# An antibody on the acidic helix of a pilus assembly protein

We begin with the surface that the binder covers. The target is a pilus assembly protein from Hyphomicrobiales, and the site centres on a helix running from A65 to D74. Much of its exposed face is acidic: D66, E67, E70 and D74. Between the acids sit R68, H69 and the greasy I71 and L73. Beside the helix lie a loop with L63 and S64 and a strand with A95, R96 and D97.

Target sequence: MRNATITAFARSTHGTSAVEFALLSPLYFLLMAGMAAYGLYLGTSHSLQQVAADAARAAIAGLSADERHEIALDYVAANAGTYPLIEAEHLTVGARDGEAGRFVVSLDYDARSLPIWNLFDGLPLPQVTIVRRAAIRIGGF

The binder is an antibody Fv, a heavy-chain and a light-chain variable domain, with each chain numbered sequentially from its first residue.

Starting antibody, heavy chain and light chain: VH: EVQLVESGGGLVQPGRSLKLSCLASGSTLSKYSMKWIRQAPGKGLEWVASISRDSELIYYADTVKGRFTISRDNARNTLYLQMTSLRSEDTALYYCAAGKRLPGGFALAFWGPGTVVTVSS VL: EIVLTQSPTTMAASPGEKVTLNCLASSSVRTITWYQQKSGASPKLWIYGTSNLASGVPNRFSGSGSGTSYSLAISSMEAEDVATYYCLHEGSSGVLTFGAGTKLELK

Folding the sequences together gives this model.
């Protein structure tokens, strides 16, 4: 009688879980980093819209085109750095009377410092310059 | 306080061109919206052109529209008025003036001494 | 388009007299600015926002008005007040309109 019982190698499921986590973790972190980076881009865009809208509202007090323009420029220069995710030095302001008795504030933001640009090659990325506009009606005159 | 000095005026024939300059000192031109105002001999003040601090707003009087071009070079602290197709009606003392926002309103707070432009055959 | 009519064209006043210069707009405006120009000198900002005195302007000067009718007043004429006074309106379209001016002389 030959007892050639080879002890079957018991496969442990505990080691498989550690290996699966190690293999999937880089992909998982990359996905989460991407979602966070895109969230920062959208948050910056939202803050930029708020700056434009608030500058336009402040400029309504102006009685002439020159005064409205100066109020808007002064508002952005004094306040833009207090909004979330906005670096004032990356911001270019345009403010003018528009058509149909409207006053328009346009903000161009250089967003090169945002982490969204460090994602994979081949992802559909938005423009590096974020442009936001707000328009408000000049009073009933 | 900004000090303004105009230059480039002179005697020219009708249909010719001149370029006026306005040099700012004591402060930077970039703080001010700028205007050109003219005064014919023995007459009142007439607005010619306006330019904002950042050059984004430019306005002209109807009498000069298409003939005159206002510009500024904030790095050189200088305002310009390029005048073309000059007419005898353009004969005047030309002032540059700096606008400032004040409590309760906006006004032309600073004026230069003016430069004389004479358009005559 | 706004036209500013200043009256009188010329006015003479004795020292100590009250002086009133008028600026009539062709349609309702929100504010008027006043400039003083002495003979041979550049204009100076005098009154802005209808009633605010510019820096260095004596308290005997005042500005008032609304709608189409605006005025500059001197409570007591002095010799240094001899000048031409211009009213100005800046429209929302960026157009500036000066009045023809009122020449104030010493009697």
């Amino acid at each position: 009688m030959r007892n050639a019982t080879i002890t079957a190698f018991a496969r442990s499921t505990h080691g498989t879980s550690a290996v699966e986590f190690a293999l999937l973790s880089p992909l998982y972190f990359l996905l989460m980093a991407g979602m966070a980076a895109y969230g920062l881009y959208l948050g910056t865009s939202h803050s930029l819209q708020q700056v434009a809208a608030d500058a336009a509202r402040a400029a309504i007090a102006g009685l002439s085109a020159d005064e409205r323009h100066e109020i808007a420029l002064d508002y952005v220069a004094a306040n833009a750095g207090t909004y979330p995710l906005i670096e004032a030095e990356h911001l270019t302001v345009g403010a003018r009377d528009g058509e149909a008795g409207r006053f328009v504030v346009s903000l161009d933001y250089d967003a090169r410092s945002l982490p969204i640009w460090n994602l994979f090659d081949g992802l559909p990325l938005p423009q590096v310059t974020i442009v936001r506009r707000a328009a408000i009606r000049i009073g009933g005159f | 306080e900004v000090q303004l000095v105009e230059s480039g005026g002179g005697l020219v024939q009708p249909g010719r061109s001149l370029k006026l300059s306005c040099l700012a000192s004591g402060s930077t031109l970039s703080k001010y919206s700028m205007k050109w105002i003219r005064q014919a001999p023995g007459k009142g003040l007439e607005w010619v052109a306006s330019i904002s601090r950042d050059s984004e707003l430019i306005y002209y009087a109807d009498t000069v529209k298409g003939r005159f071009t206002i510009s500024r070079d904030n790095a050189r602290n200088t305002l310009y008025l390029q005048m073309t197709s000059l007419r005898s009606e353009d004969t005047a003392l030309y002032y540059c003036a700096a606008g400032k926002r004040l409590p309760g309103g906006f006004a032309l707070a600073f004026w230069g001494p003016g430069t004389v432009v004479t358009v005559s055959s | 388009e706004i036209v500013l009519t200043q009256s009188p064209t010329t006015m003479a006043a004795s020292p100590g007299e009250k002086v009133t210069l008028n600026c009539l707009a062709s349609s309702s405006v929100r504010t008027i600015t006043w400039y003083q120009q002495k003979s041979g000198a550049s204009p100076k900002l005098w009154i802005y926002g209808t009633s605010n005195l510019a820096s260095g302007v004596p308290n005997r000067f005042s500005g008032s008005g609304s709608g189409t009718s605006y005025s500059l007043a001197i409570s007591s004429m002095e010799a240094e007040d001899v000048a031409t006074y211009y009213c100005l309106h800046e429209g929302s379209s960026g157009v500036l309109t000066f009045g023809a001016g009122t020449k104030l002389e010493l009697k």

In the starting model, heavy-chain K35 forms a salt bridge with target D66, and heavy-chain R53 forms one with target D74. Heavy-chain L57 rests on target H69 and R96, heavy-chain F106 lies over D66, E67 and E70, and the light chain reaches the L63 and S64 loop. Everything here, structures and outcomes alike, is computed; no effect has been checked at the bench. Each trial edits the best design so far, which I call the parent.

Trial 1. The edits are light-chain T31I, in CDR-L1, and light-chain G91A, in CDR-L3. The pair scores level with the parent, so the parent stays. T31 sits against target L63, and I31 keeps that contact. G91 only grazes S64 and A65, and A91 has no lasting contact at all. Nearby, light-chain S92 gains an H-bond to target R68 while light-chain R30 loses its contact with target F141. A plausible reading is that these small shifts offset one another.

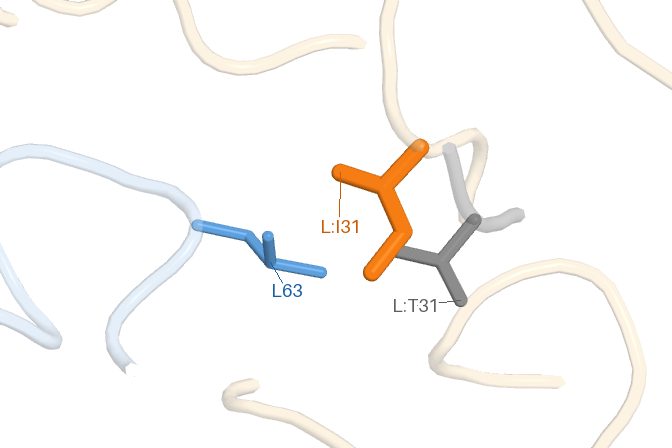
Light-chain T31I beside target L63, with the old side chain in gray, the new one in orange and the target in blue. In every panel, a dashed line is a polar contact in that particular model; the discussion ignores those that don't recur across predictions.

Trial 2. The edits are heavy-chain R53Q, in CDR-H2, and heavy-chain R101G, in CDR-H3. Together they underperform the parent in silico, and the parent is kept. R53 packs against target E70 and L73 and pairs its positive charge with D74; R101 packs against I71. The model places neither Q53 nor G101 with confidence. Glutamine has no charge to offer D74, and glycine has no side chain to cover I71, which probably contributes, though the trial cannot divide the blame.

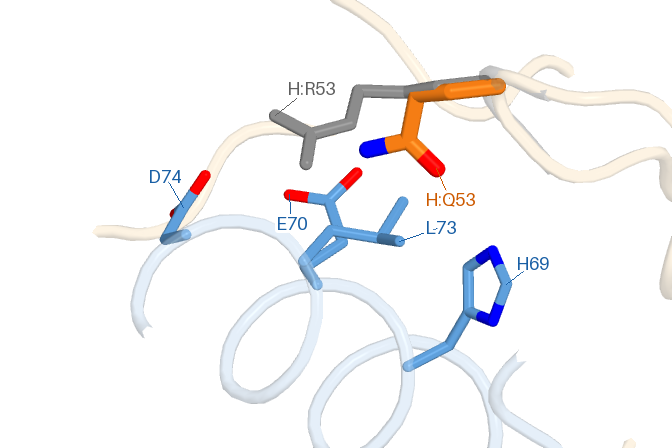
Heavy-chain R53Q, laid onto the earlier design's pose, near target H69, E70, L73 and D74.

Trial 3. The edits are heavy-chain S33R, in CDR-H1, and heavy-chain R101W, in CDR-H3. The modelled interface deteriorates, and the parent stands. S33 is a small residue just brushing target D66 and E70, and R101 covers I71. On paper, an arginine near two acids and a tryptophan near an isoleucine both look reasonable, yet neither new side chain settles into a trustworthy position. Both are bulky, so crowding is possible, but the contacts do not establish it.

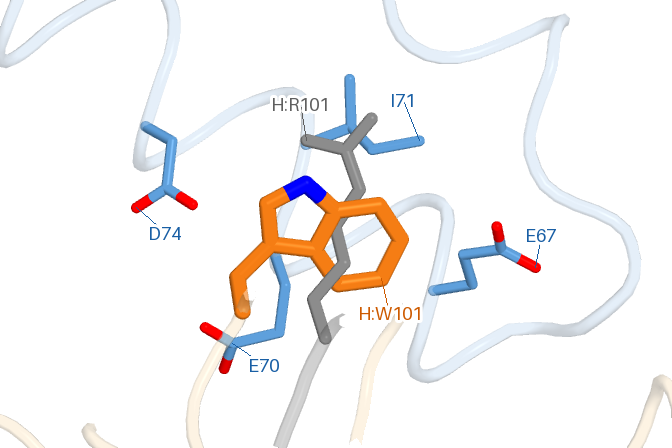
Heavy-chain R101W near target E67, E70, I71 and D74.

Trial 4. The edits are heavy-chain Y59W, in CDR-H2, and light-chain S92N, in CDR-L3. This pair scores far above the parent and becomes the new parent. Y59 merely skims target A65 and D66, whereas W59 packs firmly on both. S92 makes only glancing contacts; N92 H-bonds to R68, its backbone bonds with A65 and R68, and it also packs on F141. Heavy-chain S33 gains an H-bond to D66, and light-chain E90 gains one to S64, while R53 gives up its packing on E70. The larger aromatic surface and the longer polar side chain plausibly both help, but they arrive together, so neither can claim the gain.

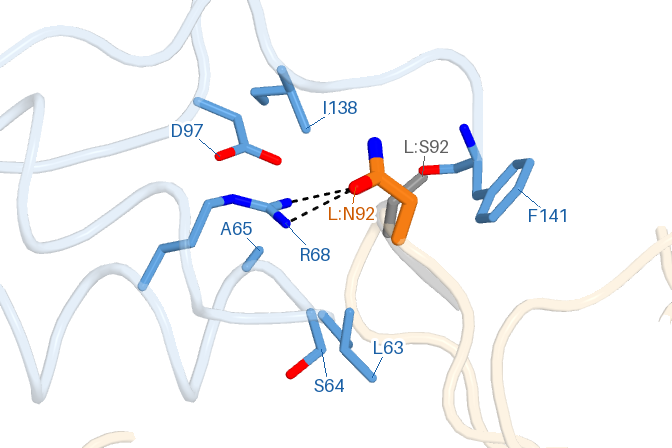
Light-chain S92N near target L63, S64, A65, R68, D97, I138 and F141.

Trial 5. The edits are heavy-chain R53S and heavy-chain E56A, both in CDR-H2. They are expected to enhance affinity, and this design becomes the parent. R53 gives up its salt bridge with target D74, but S53 H-bonds to E70 through both its side chain and its backbone. E56 and A56 alike just graze H69 and R96. Heavy-chain S33 now packs on E70, and heavy-chain D54 on L73. A small polar residue may suit this spot by sitting close to E70, which the uncharged but longer glutamine of trial 2 did not convincingly do. What E56A contributes remains unclear.

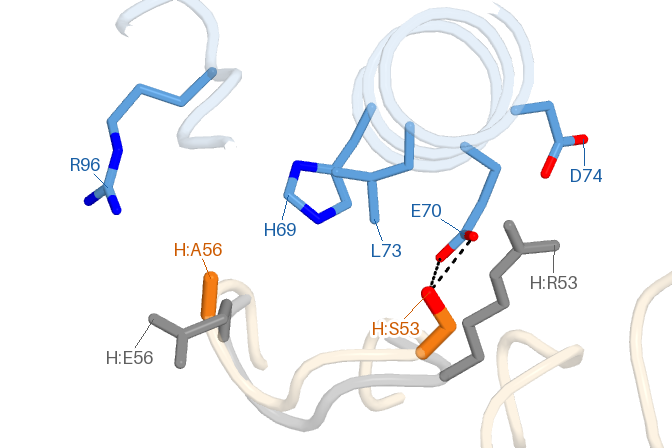
Heavy-chain R53S and E56A near target H69, E70, L73, D74 and R96.

Trial 6. The edits are heavy-chain L57E, in CDR-H2, and light-chain R30K, in CDR-L1. The predicted effect is strongly negative, and the parent is retained. L57 packs on target H69, and R30 on L63; the model cannot place either replacement reliably. Swapping leucine for a charged glutamate gives up a nonpolar contact, a likely part of the loss. R30K keeps the positive charge, so charge alone does not explain any share it may have.

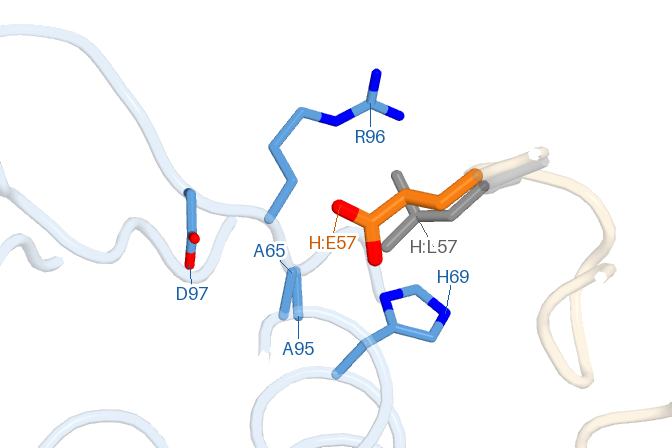
Heavy-chain L57E, laid onto the earlier design's pose, near target A65, H69, A95, R96 and D97.

Trial 7. The edits are heavy-chain L57F, in CDR-H2, and light-chain T31M, in CDR-L1. They score far below the parent, which carries on unchanged. This time both new residues are nonpolar, yet neither F57, facing target H69, nor M31, facing L63, finds a dependable position. Both are larger than what they replace, so a tight fit may be part of the problem. Greasiness by itself does not appear to be enough at position 57.

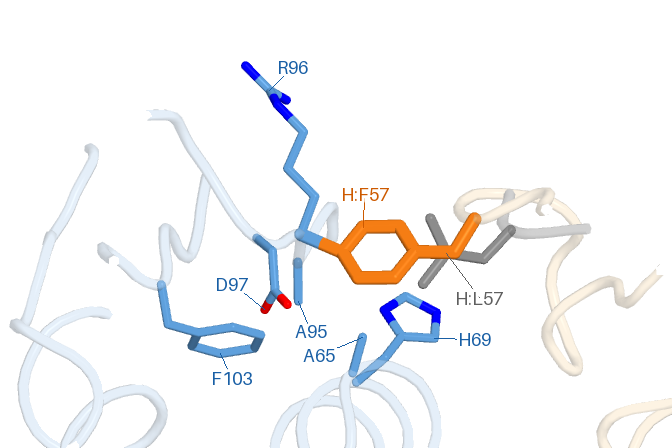
Heavy-chain L57F near target A65, H69, A95, R96, D97 and F103.

Trial 8. The edits are heavy-chain R101H and heavy-chain G105R, both in CDR-H3. The pair sharply underperforms in silico, and the parent remains. In this parent, R101 packs on target I71 and also forms a salt bridge with D74. H101 keeps the first contact and loses the second. Meanwhile R105 gains a salt bridge with E67 and packing on L63, and heavy-chain F106 trades its packing on D66 for a backbone H-bond to E67. Histidine is shorter than arginine and usually carries little charge, so losing the D74 pairing is a reasonable suspect. A new salt bridge elsewhere does not rescue the score.

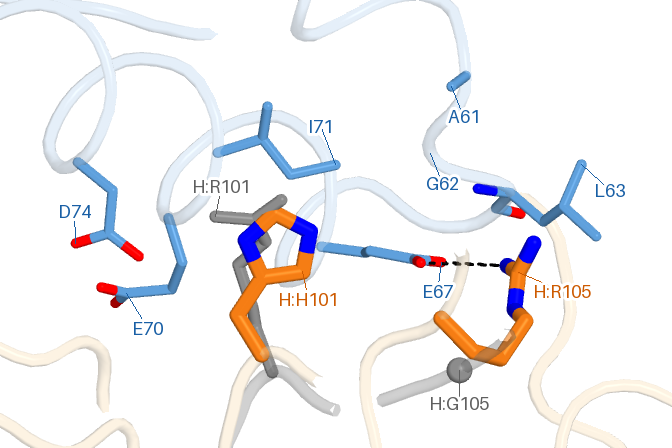
Heavy-chain R101H and G105R near target A61, G62, L63, E67, E70, I71 and D74.

Trial 9. The edits are heavy-chain T28P, in CDR-H1, and heavy-chain W59Y, in CDR-H2. Affinity is expected to fall heavily, so the parent holds its place. Position 28 has no steady target contact before or after. At 59, the tryptophan's packing on target A65 and D66 shrinks to a light touch on A65. The light chain suffers too: E90 loses its H-bond to S64, and N92 loses its backbone bonds with A65 and R68. Tyrosine's smaller ring system probably covers less of the helix, in keeping with trial 4, although T28P could also play a part.

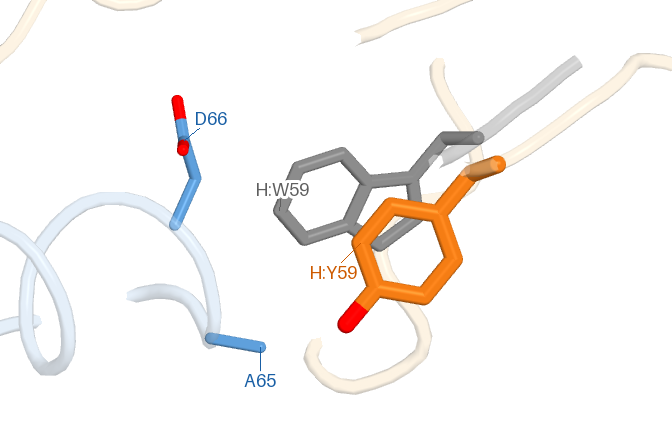
Heavy-chain W59Y near target A65 and D66.

Trial 10. The edits are heavy-chain L57V, in CDR-H2, and light-chain G91K, in CDR-L3. The modelled interface deteriorates badly, and the parent is unchanged. L57 packs on target H69, while G91 barely meets L63 and S64; V57 and K91 both lack a confident placement. Valine is nonpolar but shorter than leucine, so it may not reach as well. With glutamate and phenylalanine already tried, leucine's particular size and nonpolar character look favored here, though every test of position 57 came with a second edit.

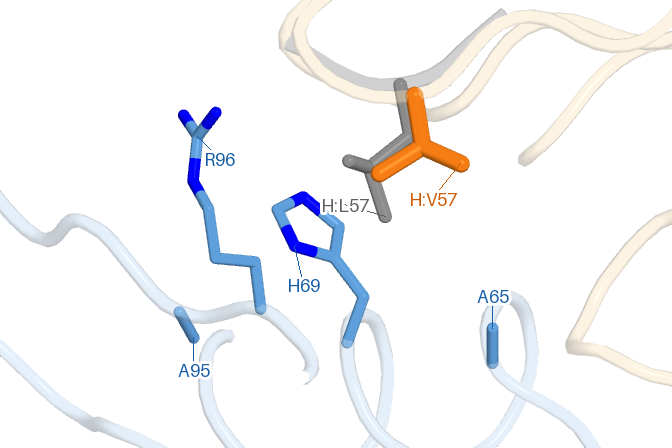
Heavy-chain L57V, laid onto the earlier design's pose, near target A65, H69, A95 and R96.

Trial 11. The edits are light-chain E90T and light-chain N92Q, both in CDR-L3. They score far below the parent, which stays. E90 H-bonds to target S64 and packs on it, despite lying near the like-charged D66. N92 H-bonds to R68 and makes backbone bonds with A65 and R68. Neither T90 nor Q92 is placed convincingly. Threonine removes the like charge but is also shorter, and glutamine keeps the amide on a longer chain, so side-chain length may matter at both positions.

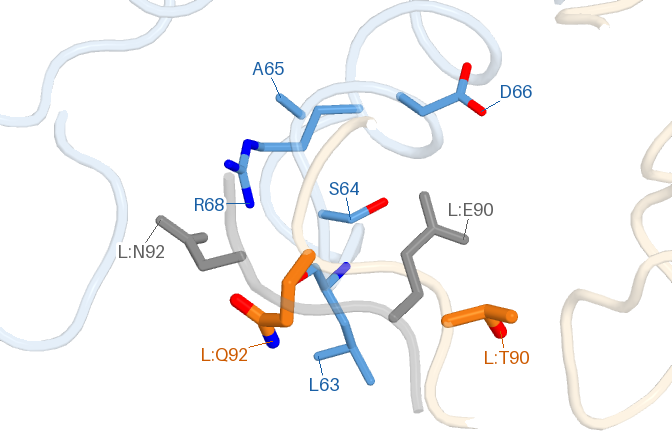
Light-chain N92Q and E90T, laid onto the earlier design's pose, near target L63, S64, A65, D66 and R68.

Trial 12. The edits are heavy-chain R101L and heavy-chain F106Y, both in CDR-H3. The predicted effect is strongly negative, and the parent survives. R101 packs on target I71 and pairs with D74; F106 lies over D66, E67 and E70. Neither replacement gets a credible position. Leucine could still be greasy toward I71 but cannot pair with D74, a probable cost. Tyrosine adds only a hydroxyl to phenylalanine, and the contacts do not show whether that hurts.

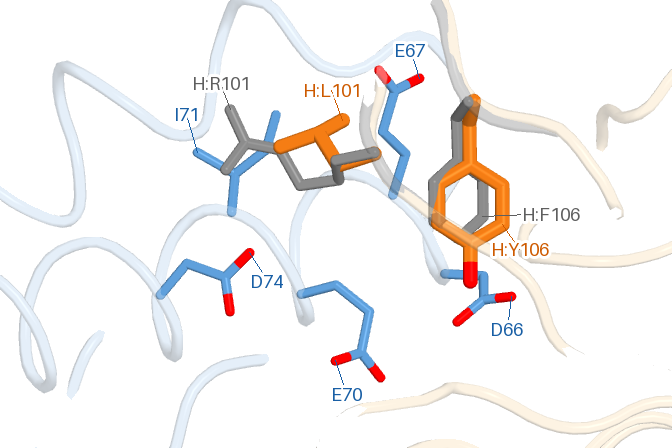
Heavy-chain R101L and F106Y, laid onto the earlier design's pose, near target D66, E67, E70, I71 and D74.

Trial 13. The edits are heavy-chain G99K, in CDR-H3, and light-chain G91Y, in CDR-L3. The pair outperforms the parent in silico and takes its place. G99 has no steady target contact, whereas K99 forms salt bridges with target D66 and E67. Y91, like G91, hardly touches L63 and S64. Heavy-chain F106 shifts, gaining I71 and losing D66, and light-chain E90 now lies near the like charge of E67 as well. A positive side chain facing two acids is the likeliest source of the gain, but G91Y was not tested apart from it.

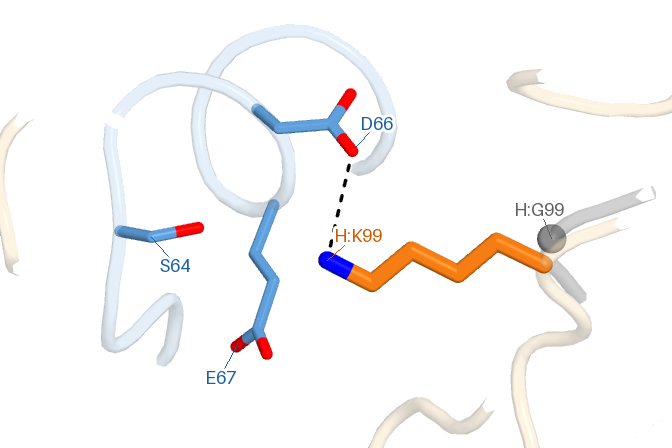
Heavy-chain G99K near target S64, D66 and E67.

Trial 14. The edits are heavy-chain S52G, in CDR-H2, and light-chain E90D, in CDR-L3. They score far below the parent, which is kept. S52 lightly touches target H69 and E70, and G52 touches only E70. D90 loses the H-bond and packing on S64 yet remains close to the like charges of D66 and E67. Packing also disappears between W59 and A65, F106 and E70, and light-chain T31 and L63. Aspartate is one carbon shorter than glutamate, so it plausibly keeps the repulsion without the compensating reach to S64.

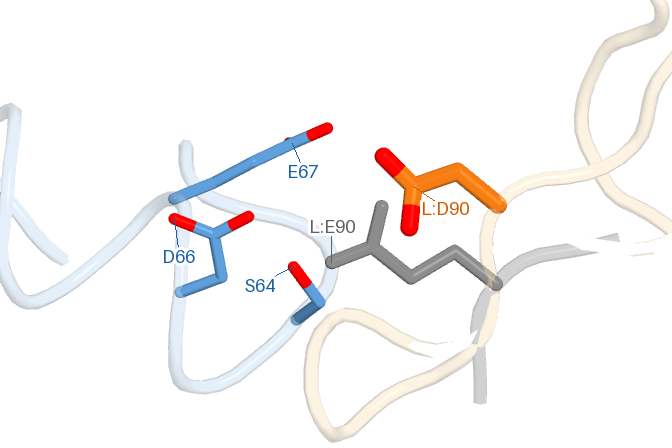
Light-chain E90D near target S64, D66 and E67.

The best design overall is therefore the parent from trial 13. It carries heavy-chain R53S, E56A, Y59W and G99K with light-chain G91Y and S92N, and it scores far above the starting antibody.

Final antibody, heavy chain and light chain: VH: EVQLVESGGGLVQPGRSLKLSCLASGSTLSKYSMKWIRQAPGKGLEWVASISSDSALIWYADTVKGRFTISRDNARNTLYLQMTSLRSEDTALYYCAAKKRLPGGFALAFWGPGTVVTVSS VL: EIVLTQSPTTMAASPGEKVTLNCLASSSVRTITWYQQKSGASPKLWIYGTSNLASGVPNRFSGSGSGTSYSLAISSMEAEDVATYYCLHEYNSGVLTFGAGTKLELK

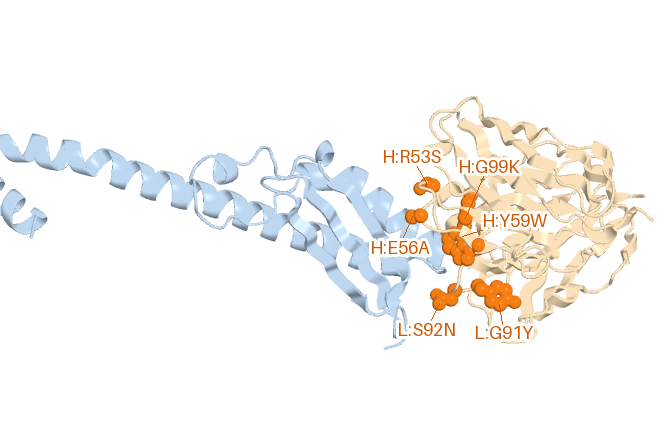
The whole final complex, with the target in pale blue, the binder in pale orange and the side chains that differ from the start as orange spheres.

What, then, does this target want from a binder? The predictions favor positive charge against the acidic helix: heavy-chain K35 at D66, K99 at D66 and E67, and R101 at D74. R101 also covers I71, and glycine, tryptophan, histidine and leucine all accompanied losses there. More charge is no guarantee, as G105R shows. At heavy-chain 53, a small polar serine beside E70 looks better than arginine. At 59, a broad aromatic tryptophan is favored over A65 and D66, and at 57, leucine against H69 and R96, with charged, larger and smaller substitutes best avoided. F106 supplies aromatic packing along the helix. On the light chain, R30 and T31 cover L63, E90 reaches S64, and N92 bonds with A65 and R68; shortening E90 or lengthening N92 looks risky. Since edits came in pairs, these are leanings for each position, not isolated proofs.